# A nanobody against the Trichoderma SSCRP protein

The target was the SSCRP protein from Trichoderma.

Target sequence: MKPLSFFTVLLAASGVNAKVTNLPKKEVKCSGVSRAFQVSDVEKAGEAAIKHKNSPIGARLYPHRYYFDRPDCPGDLWGFPLSWTIEYTGGDPGLVRGIFTFTEVGGVLEARYCGTYAHKTKPGDNNFYICT

Starting nanobody, numbered sequentially rather than by an antibody scheme: QVQLQESGGGLVQAGGSLRLSCAAAGRIFVSIAMGWFRQAPGKEREFVGTMGLRTGKTYYADSVKGRFIISRDNAKNTVYLQMNSLKPEDTAVYYCAAGHALSPGDEDPAYWGQGTQVTVSS

A model of the two together, with the target as the first chain:
């Protein structure tokens, strides 16, 4: 029996851009991270999460599932590393994850921002704290 | 802090069944996942499956899908791993884990149990 599918490819036609909704209204500050993330940094992470939804990147395979309590974001939560200036493209994911849900609208995948979380800076502590 | 304690491991013949329990104590958030990893002798620890505590949704590794079932006791902070149709290759130390991210290729879970041995004889 052949696999059901080798891949599902969401082909973005020329001129189709990834859409990220519910972006924060101000920069995002994370305890233990000295530089705030601009709204554009969050948007780029969401766009990259859409791009890699079915082709995860990095050693930890981003985006992947997260289990934060976000009743304002129904559906499964997915996390993608936040970066400054450009989006995460692989390598060290750092401490900070943007959290998104995905919805298909007219055959095109969209992301809804659902918060930002950061790892503690203590060695061996993999807990997350919400950023504000 | 969350403390996790596994129980229910033991020796079982191939084709048999075993049910593991993981009791969670301490400050437990309903927005956390609980799940299971295992480590066979000489191998790296591998993901077995998870359950999100708020939604009850489960995910399983392909190697156990259809044979292992994660469930929970609504009245207790306890999750279970029902292991059916056991094979010798299921022999391992089984660890309960908890955290906000418990999927393949993820970062290490925030909390781990002590482990319980499962041995499947042929």
């Amino acid at each position: 029996m052949k696999p059901l599918s080798f891949f599902t490819v969401l082909l973005a036609a020329s001129g189709v851009n990834a859409k990220v909704t519910n972006l924060p209204k101000k920069e995002v500050k994370c305890s233990g991270v000295s530089r705030a993330f601009q709204v554009s940094d969050v948007e780029k992470a969401g766009e990259a999460a859409i791009k890699h939804k079915n082709s995860p990147i990095g050693a930890r395979l981003y985006p992947h599932r997260y289990y934060f309590d976000r009743p304002d974001c129904p559906g499964d939560l997915w996390g993608f590393p936040l970066s400054w200036t450009i989006e995460y493209t692989g390598g060290d994911p750092g401490l900070v994850r943007g959290i998104f849900t995905f919805t298909e609208v007219g055959g095109v995948l969209e992301a809804r921002y659902c918060g930002t979380y950061a790892h503690k800076t203590k060695p061996g502590d993999n807990n997350f704290y919400i950023c504000t | 802090q969350v403390q996790l304690q596994e129980s229910g491991g033991g020796l079982v013949q191939a084709g048999g069944s075993l049910r593991l329990s993981c009791a969670a104590a301490g400050r437990i958030f309903v927005s956390i996942a609980m799940g299971w990893f295992r480590q066979a002798p000489g191998k790296e620890r591998e993901f077995v499956g998870t359950m999100g505590l708020r939604t009850g949704k489960t995910y399983y590794a392909d190697s156990v899908k259809g044979r292992f079932i994660i469930s929970r006791d609504n009245a207790k902070n306890t999750v279970y791993l029902q292991m059916n149709s056991l094979k010798p290759e299921d022999t391992a130390v089984y660890y309960c884990a908890a955290g906000h991210a418990l999927s393949p290729g993820d970062e290490d879970p925030a909390y781990w149990g002590q482990g319980t041995q499962v041995t499947v004889s042929s």

Every structure and effect described here was predicted, and none rests on a binding measurement.

## The binder's position 100

The first design, H100R in CDR3, reduced predicted binding. His100 had made a backbone-to-backbone hydrogen bond with target Tyr67 and rested against target Phe68 and Phe128. With arginine, the binder could not be placed reliably. A long, charged side chain may have fitted this aromatic patch poorly in the starting orientation.

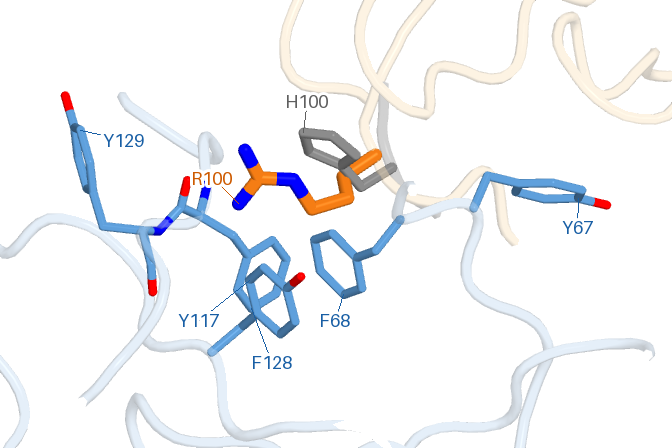
H100R, overlaid on the earlier pose near target Tyr67, Phe68 and Phe128, with the old side chain gray, the new one orange and target residues blue. Here and below, any dashes link polar atoms that lie close in one sampled model; a bond that most other predictions lack is treated as absent in the text.

With T55S+H100R, predicted binding was greatly reduced relative to the starting design, and the pose was again uncertain. Thr55 in CDR2 had no stable contact to lose, so the contacts did not explain why this pair fared worse than H100R alone.

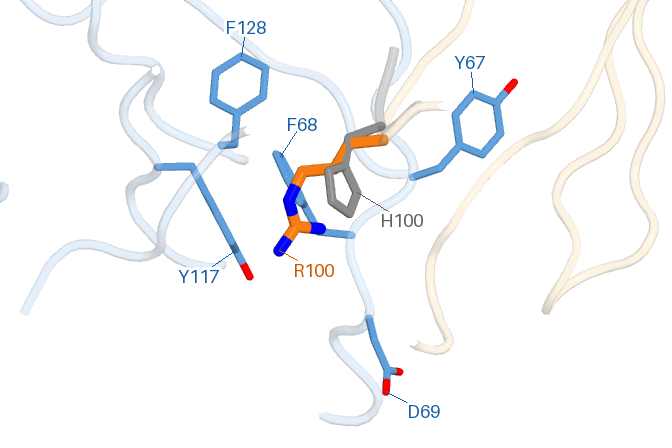
H100R from the paired design, overlaid on the earlier pose near target Tyr67, Phe68 and Asp69.

## The binder loops around target Tyr67 and Asn126

I32F in CDR1 also reduced predicted binding. Ile32 had only grazed target Tyr67, and the phenylalanine design had no dependable pose. The larger ring may have been hard to accommodate in this orientation.

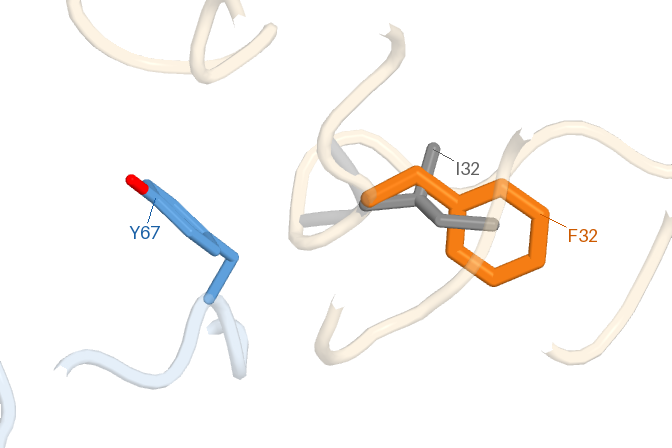
I32F, overlaid on the earlier pose beside target Tyr67.

The pair A33P+P109A brought a large reduction in predicted binding. Ala33 in CDR1 had lain against target Tyr67, while Pro109 in CDR3 had brushed target Asn126. No clear binding mode remained. Proline restricts the backbone, so adding one and removing another could have disturbed either loop.

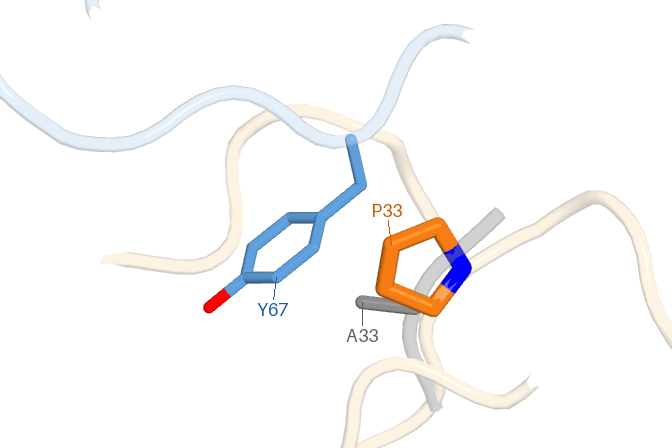
A33P, overlaid on the earlier pose beside target Tyr67.

Predicted binding was likewise greatly reduced by G52S+A101P, which left the pose unresolved. Gly52 in CDR2 had scarcely reached target Tyr67, and Ala101 in CDR3 had packed against target Tyr66. A proline next to the backbone hydrogen bond of binder His100 might have distorted that pairing, but the serine could also have contributed.

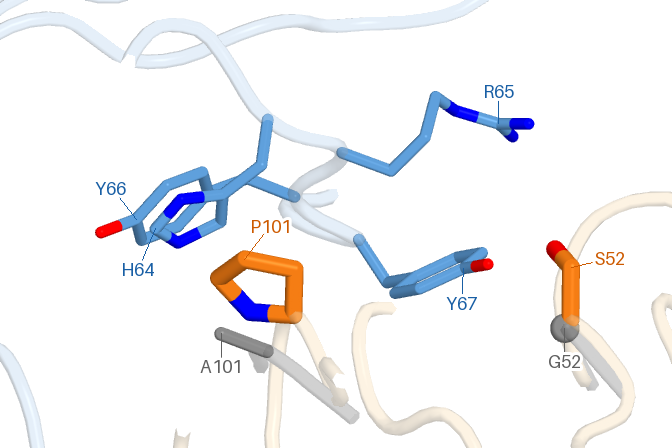
G52S+A101P, overlaid on the earlier pose near target His64, Arg65, Tyr66 and Tyr67.

P109N on its own reduced predicted binding, and the model gave no trustworthy placement. Since Pro109 had made only marginal contact with target Asn126, it may have mattered more for shaping CDR3. The starting design remained the current lead.

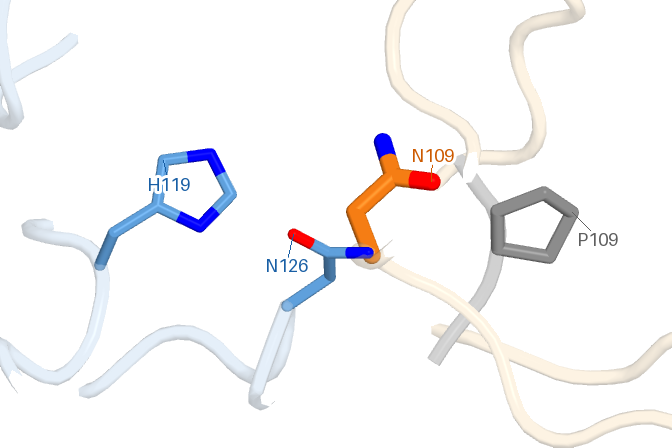
P109N, overlaid on the earlier pose near target His119 and Asn126.

The combination G52L+H100R+A101V greatly improved predicted binding and became the current lead. The binder shifted on the target. Leu52 reached target Phe68, and Val101 packed against target Tyr66, Phe68 and Phe128, where alanine had contacted only Tyr66. Arg100 left the site histidine had occupied and hydrogen-bonded to target Asn126 and, through a backbone bond, Asn127.

Binder Ser31 and Ala33 lost their contacts, while binder Phe47, Thr50 and Tyr59 gathered around target Tyr67. The likely gain was better hydrophobic coverage of the aromatic patch, with arginine now among polar partners. No substitution could be credited individually, but H100R, unfavorable alone, was evidently compatible with this arrangement.

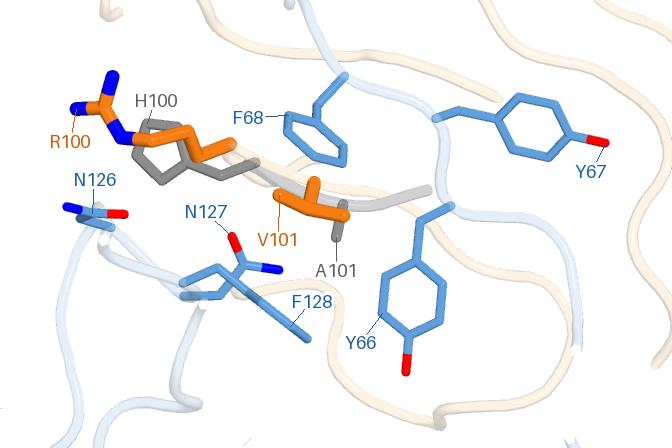
H100R and A101V near target Tyr66, Phe68, Asn126, Asn127 and Phe128, with the old binder overlaid on the new pose.

## The acidic stretch of CDR3

Against this lead, D106L+A110R greatly reduced predicted binding. Asp106 had hydrogen-bonded to target Tyr62 and Tyr66 and formed a salt bridge with target Arg97. Leucine, capable of neither interaction, kept only the packing against target His64. Arg110, like the alanine before it, stayed at the fringe near target Asn127, and binder Asp108 lost a backbone hydrogen bond to that residue. Removing the carboxylate was the likelier cause, though it was not tested separately.

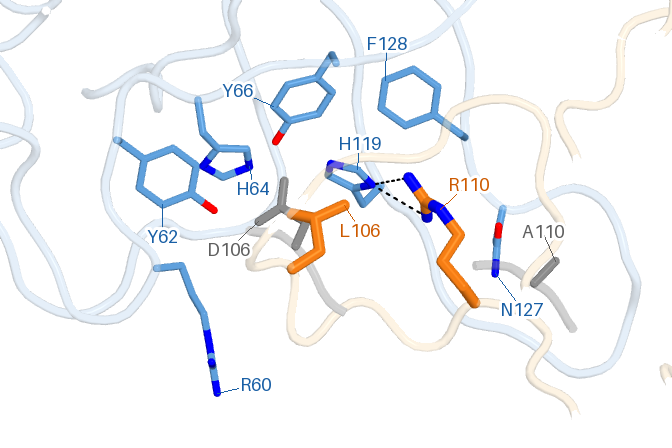
D106L+A110R near target Arg60, Tyr62, His64, Tyr66 and Asn127.

## The side chains around target Tyr67

T50L+L102F left predicted binding essentially unchanged and was not carried forward. Leu50 in CDR2 packed against target Tyr67 as threonine had. Phe102 in CDR3 preserved the backbone pairing with that tyrosine and added packing against it, but binder Phe47 lost its hold on the same residue. With contacts also gained and lost elsewhere, the added bulk seemed merely to redistribute the packing.

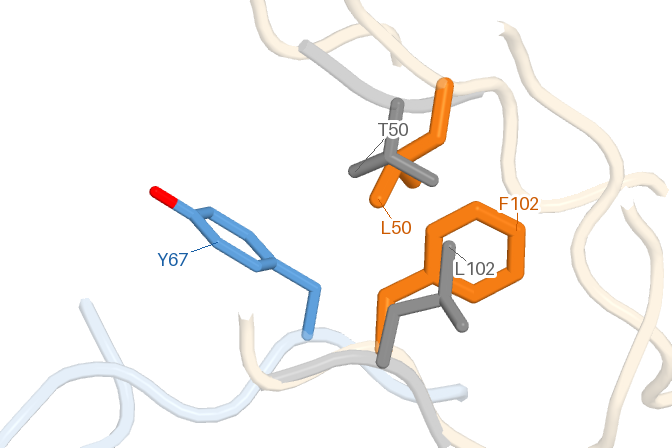
T50L+L102F beside target Tyr67.

A large reduction in predicted binding followed Y59L in CDR2. Tyr59 had packed against target Tyr67, and with leucine the binder no longer had a well-defined position. Hydrophobicity alone was apparently insufficient, which suggested a need for tyrosine's reach, flat ring or hydroxyl group.

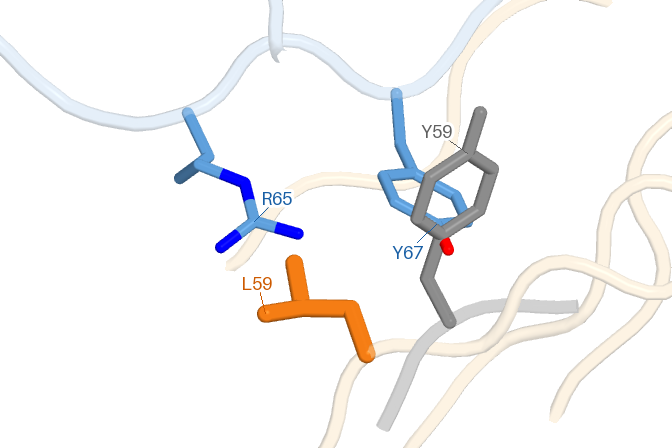
Y59L near target Arg65 and Tyr67.

P104D in CDR3 improved predicted binding, giving the next current lead. Pro104 had packed against target Arg65 and Tyr67. Aspartate retained those contacts, reached target His64, hydrogen-bonded to Tyr67 and paired its backbone with that of Arg65. Unlike proline, it has a backbone NH to offer, which may have helped it engage the target strand. The gain came despite binder Ser103 losing its bond to target Arg65 and binder Asp106 parting from target Tyr62.

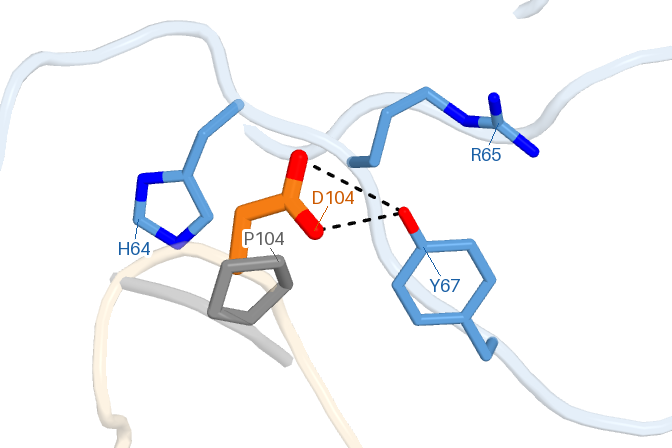
P104D beside target His64, Arg65 and Tyr67.

## The target loop around Asp125

Introduced into this lead, I32F improved predicted binding and was kept. Ile32 now had no consistent target contact, and Phe32 only skimmed target Asp125. However, binder Arg100 gained a hydrogen bond to target Asn126, and binder Tyr111 gained one to Asp125. The ring may have acted indirectly by positioning these neighbors. The same substitution had been unfavorable in the starting design, so its value depended on its surroundings.

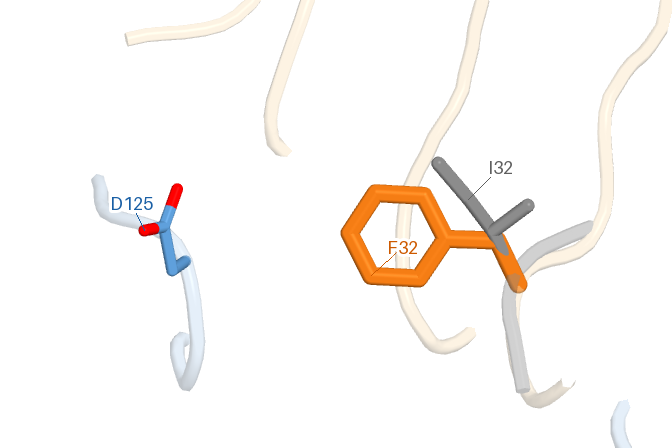
I32F beside target Asp125.

Predicted binding was reduced by L52G+R54G+R100N, and the lead was retained. The glycines gave up the packing of Leu52 against target Tyr67 and Phe68 and the salt bridge from Arg54 to target Asp69. As the pose shifted, Asn100 bonded to target Asn127 and the Phe128 backbone, replacing arginine's bonds to Asp125 and Asn126. New contacts, including one from binder Tyr59 to target Asp69, apparently did not compensate. The cost of each substitution remained unknown.

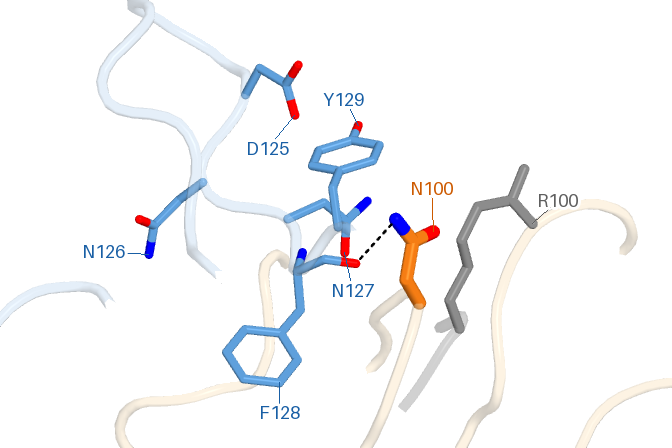
R100N near target Asp125, Asn126, Asn127, Phe128 and Tyr129.

## The aromatic patch and its margins

With V101Y, predicted binding was about unchanged, so valine stayed. Val101 had packed against target Phe68 and Phe128. Tyrosine also reached target Tyr66 and hydrogen-bonded to target His119, while binder Asp104 lost contact with target His64. The site had room for a ring, but valine may already have supplied the useful packing.

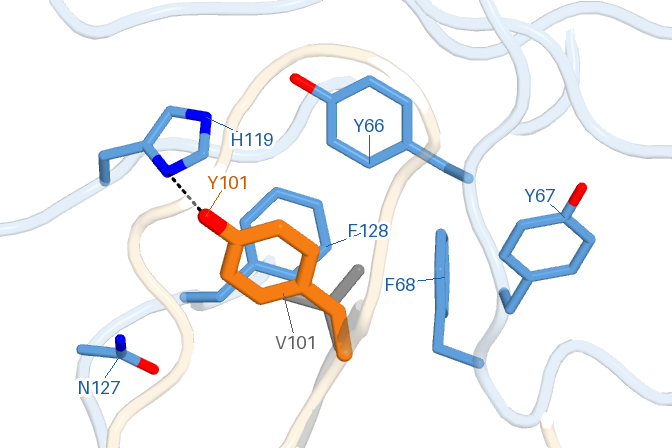
V101Y among target Tyr66, Phe68, His119 and Phe128.

T55S+G105S improved predicted binding and was adopted. Ser55 hydrogen-bonded to target Asp69, where threonine had made no lasting contact, and binder Leu52 now packed against Asp69 as binder Arg54 lost its salt bridge there. Ser105 in CDR3 remained peripheral, as glycine had been, lightly touching target Arg60 and His64. Binder Arg100 moved from target Asn126 to Asn127. The new serine bond was a plausible source of the gain, but an effect of Ser105 on loop shape could not be excluded.

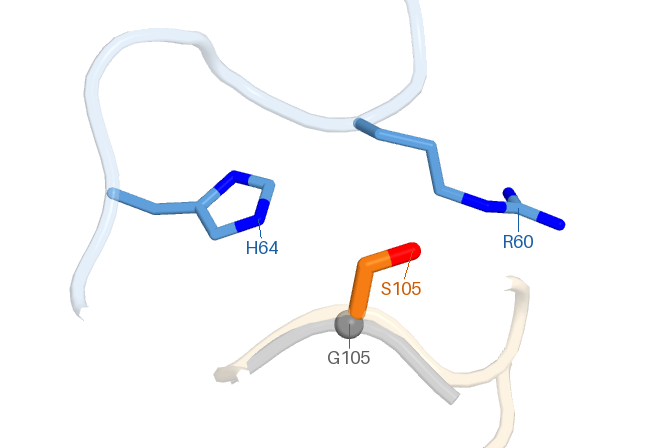
G105S near target Arg60 and His64.

## What the target asks of a binder

The best design carried I32F+G52L+T55S+H100R+A101V+P104D+G105S. Its predicted binding was greatly improved over the start, and its interface was modelled with confidence.

Final sequence: QVQLQESGGGLVQAGGSLRLSCAAAGRIFVSFAMGWFRQAPGKEREFVGTMLLRSGKTYYADSVKGRFIISRDNAKNTVYLQMNSLKPEDTAVYYCAAGRVLSDSDEDPAYWGQGTQVTVSS

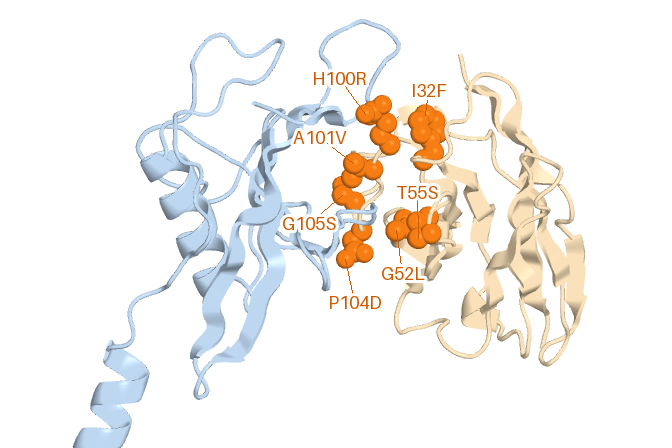
The final complex, with the target pale blue, the binder pale orange and side chains that differ from the start as orange spheres.

The predictions favored hydrophobic and aromatic coverage of target Tyr66, Tyr67, Phe68 and Phe128. Binder Phe47, Thr50, Leu52 and Tyr59 surrounded Tyr67, while valine at position 101 covered the other rings, a site where tyrosine did about as well. Alongside this packing, the backbones of binder Leu102 and Asp104 paired with target Tyr67 and Arg65, and aspartate was preferred to proline at 104.

Around that core, the models favored polar partners. Binder Asp106 and Glu107 formed salt bridges with target Arg60, and binder Asp108 hydrogen-bonded to target Tyr66 and His119. Binder Arg100 lay along target Asn127 to Tyr129, and the small hydroxyl side chain of Ser55 met target Asp69. Phenylalanine at binder position 32 helped only in the shifted arrangement.

The predictions argued against leucine in place of Tyr59 and, in the starting pose, against replacing Pro109. Less certainly, because each came with other substitutions, they disfavored proline at 33 or 101, a hydrophobic replacement for Asp106, and stripping the side chains from positions 52 and 54.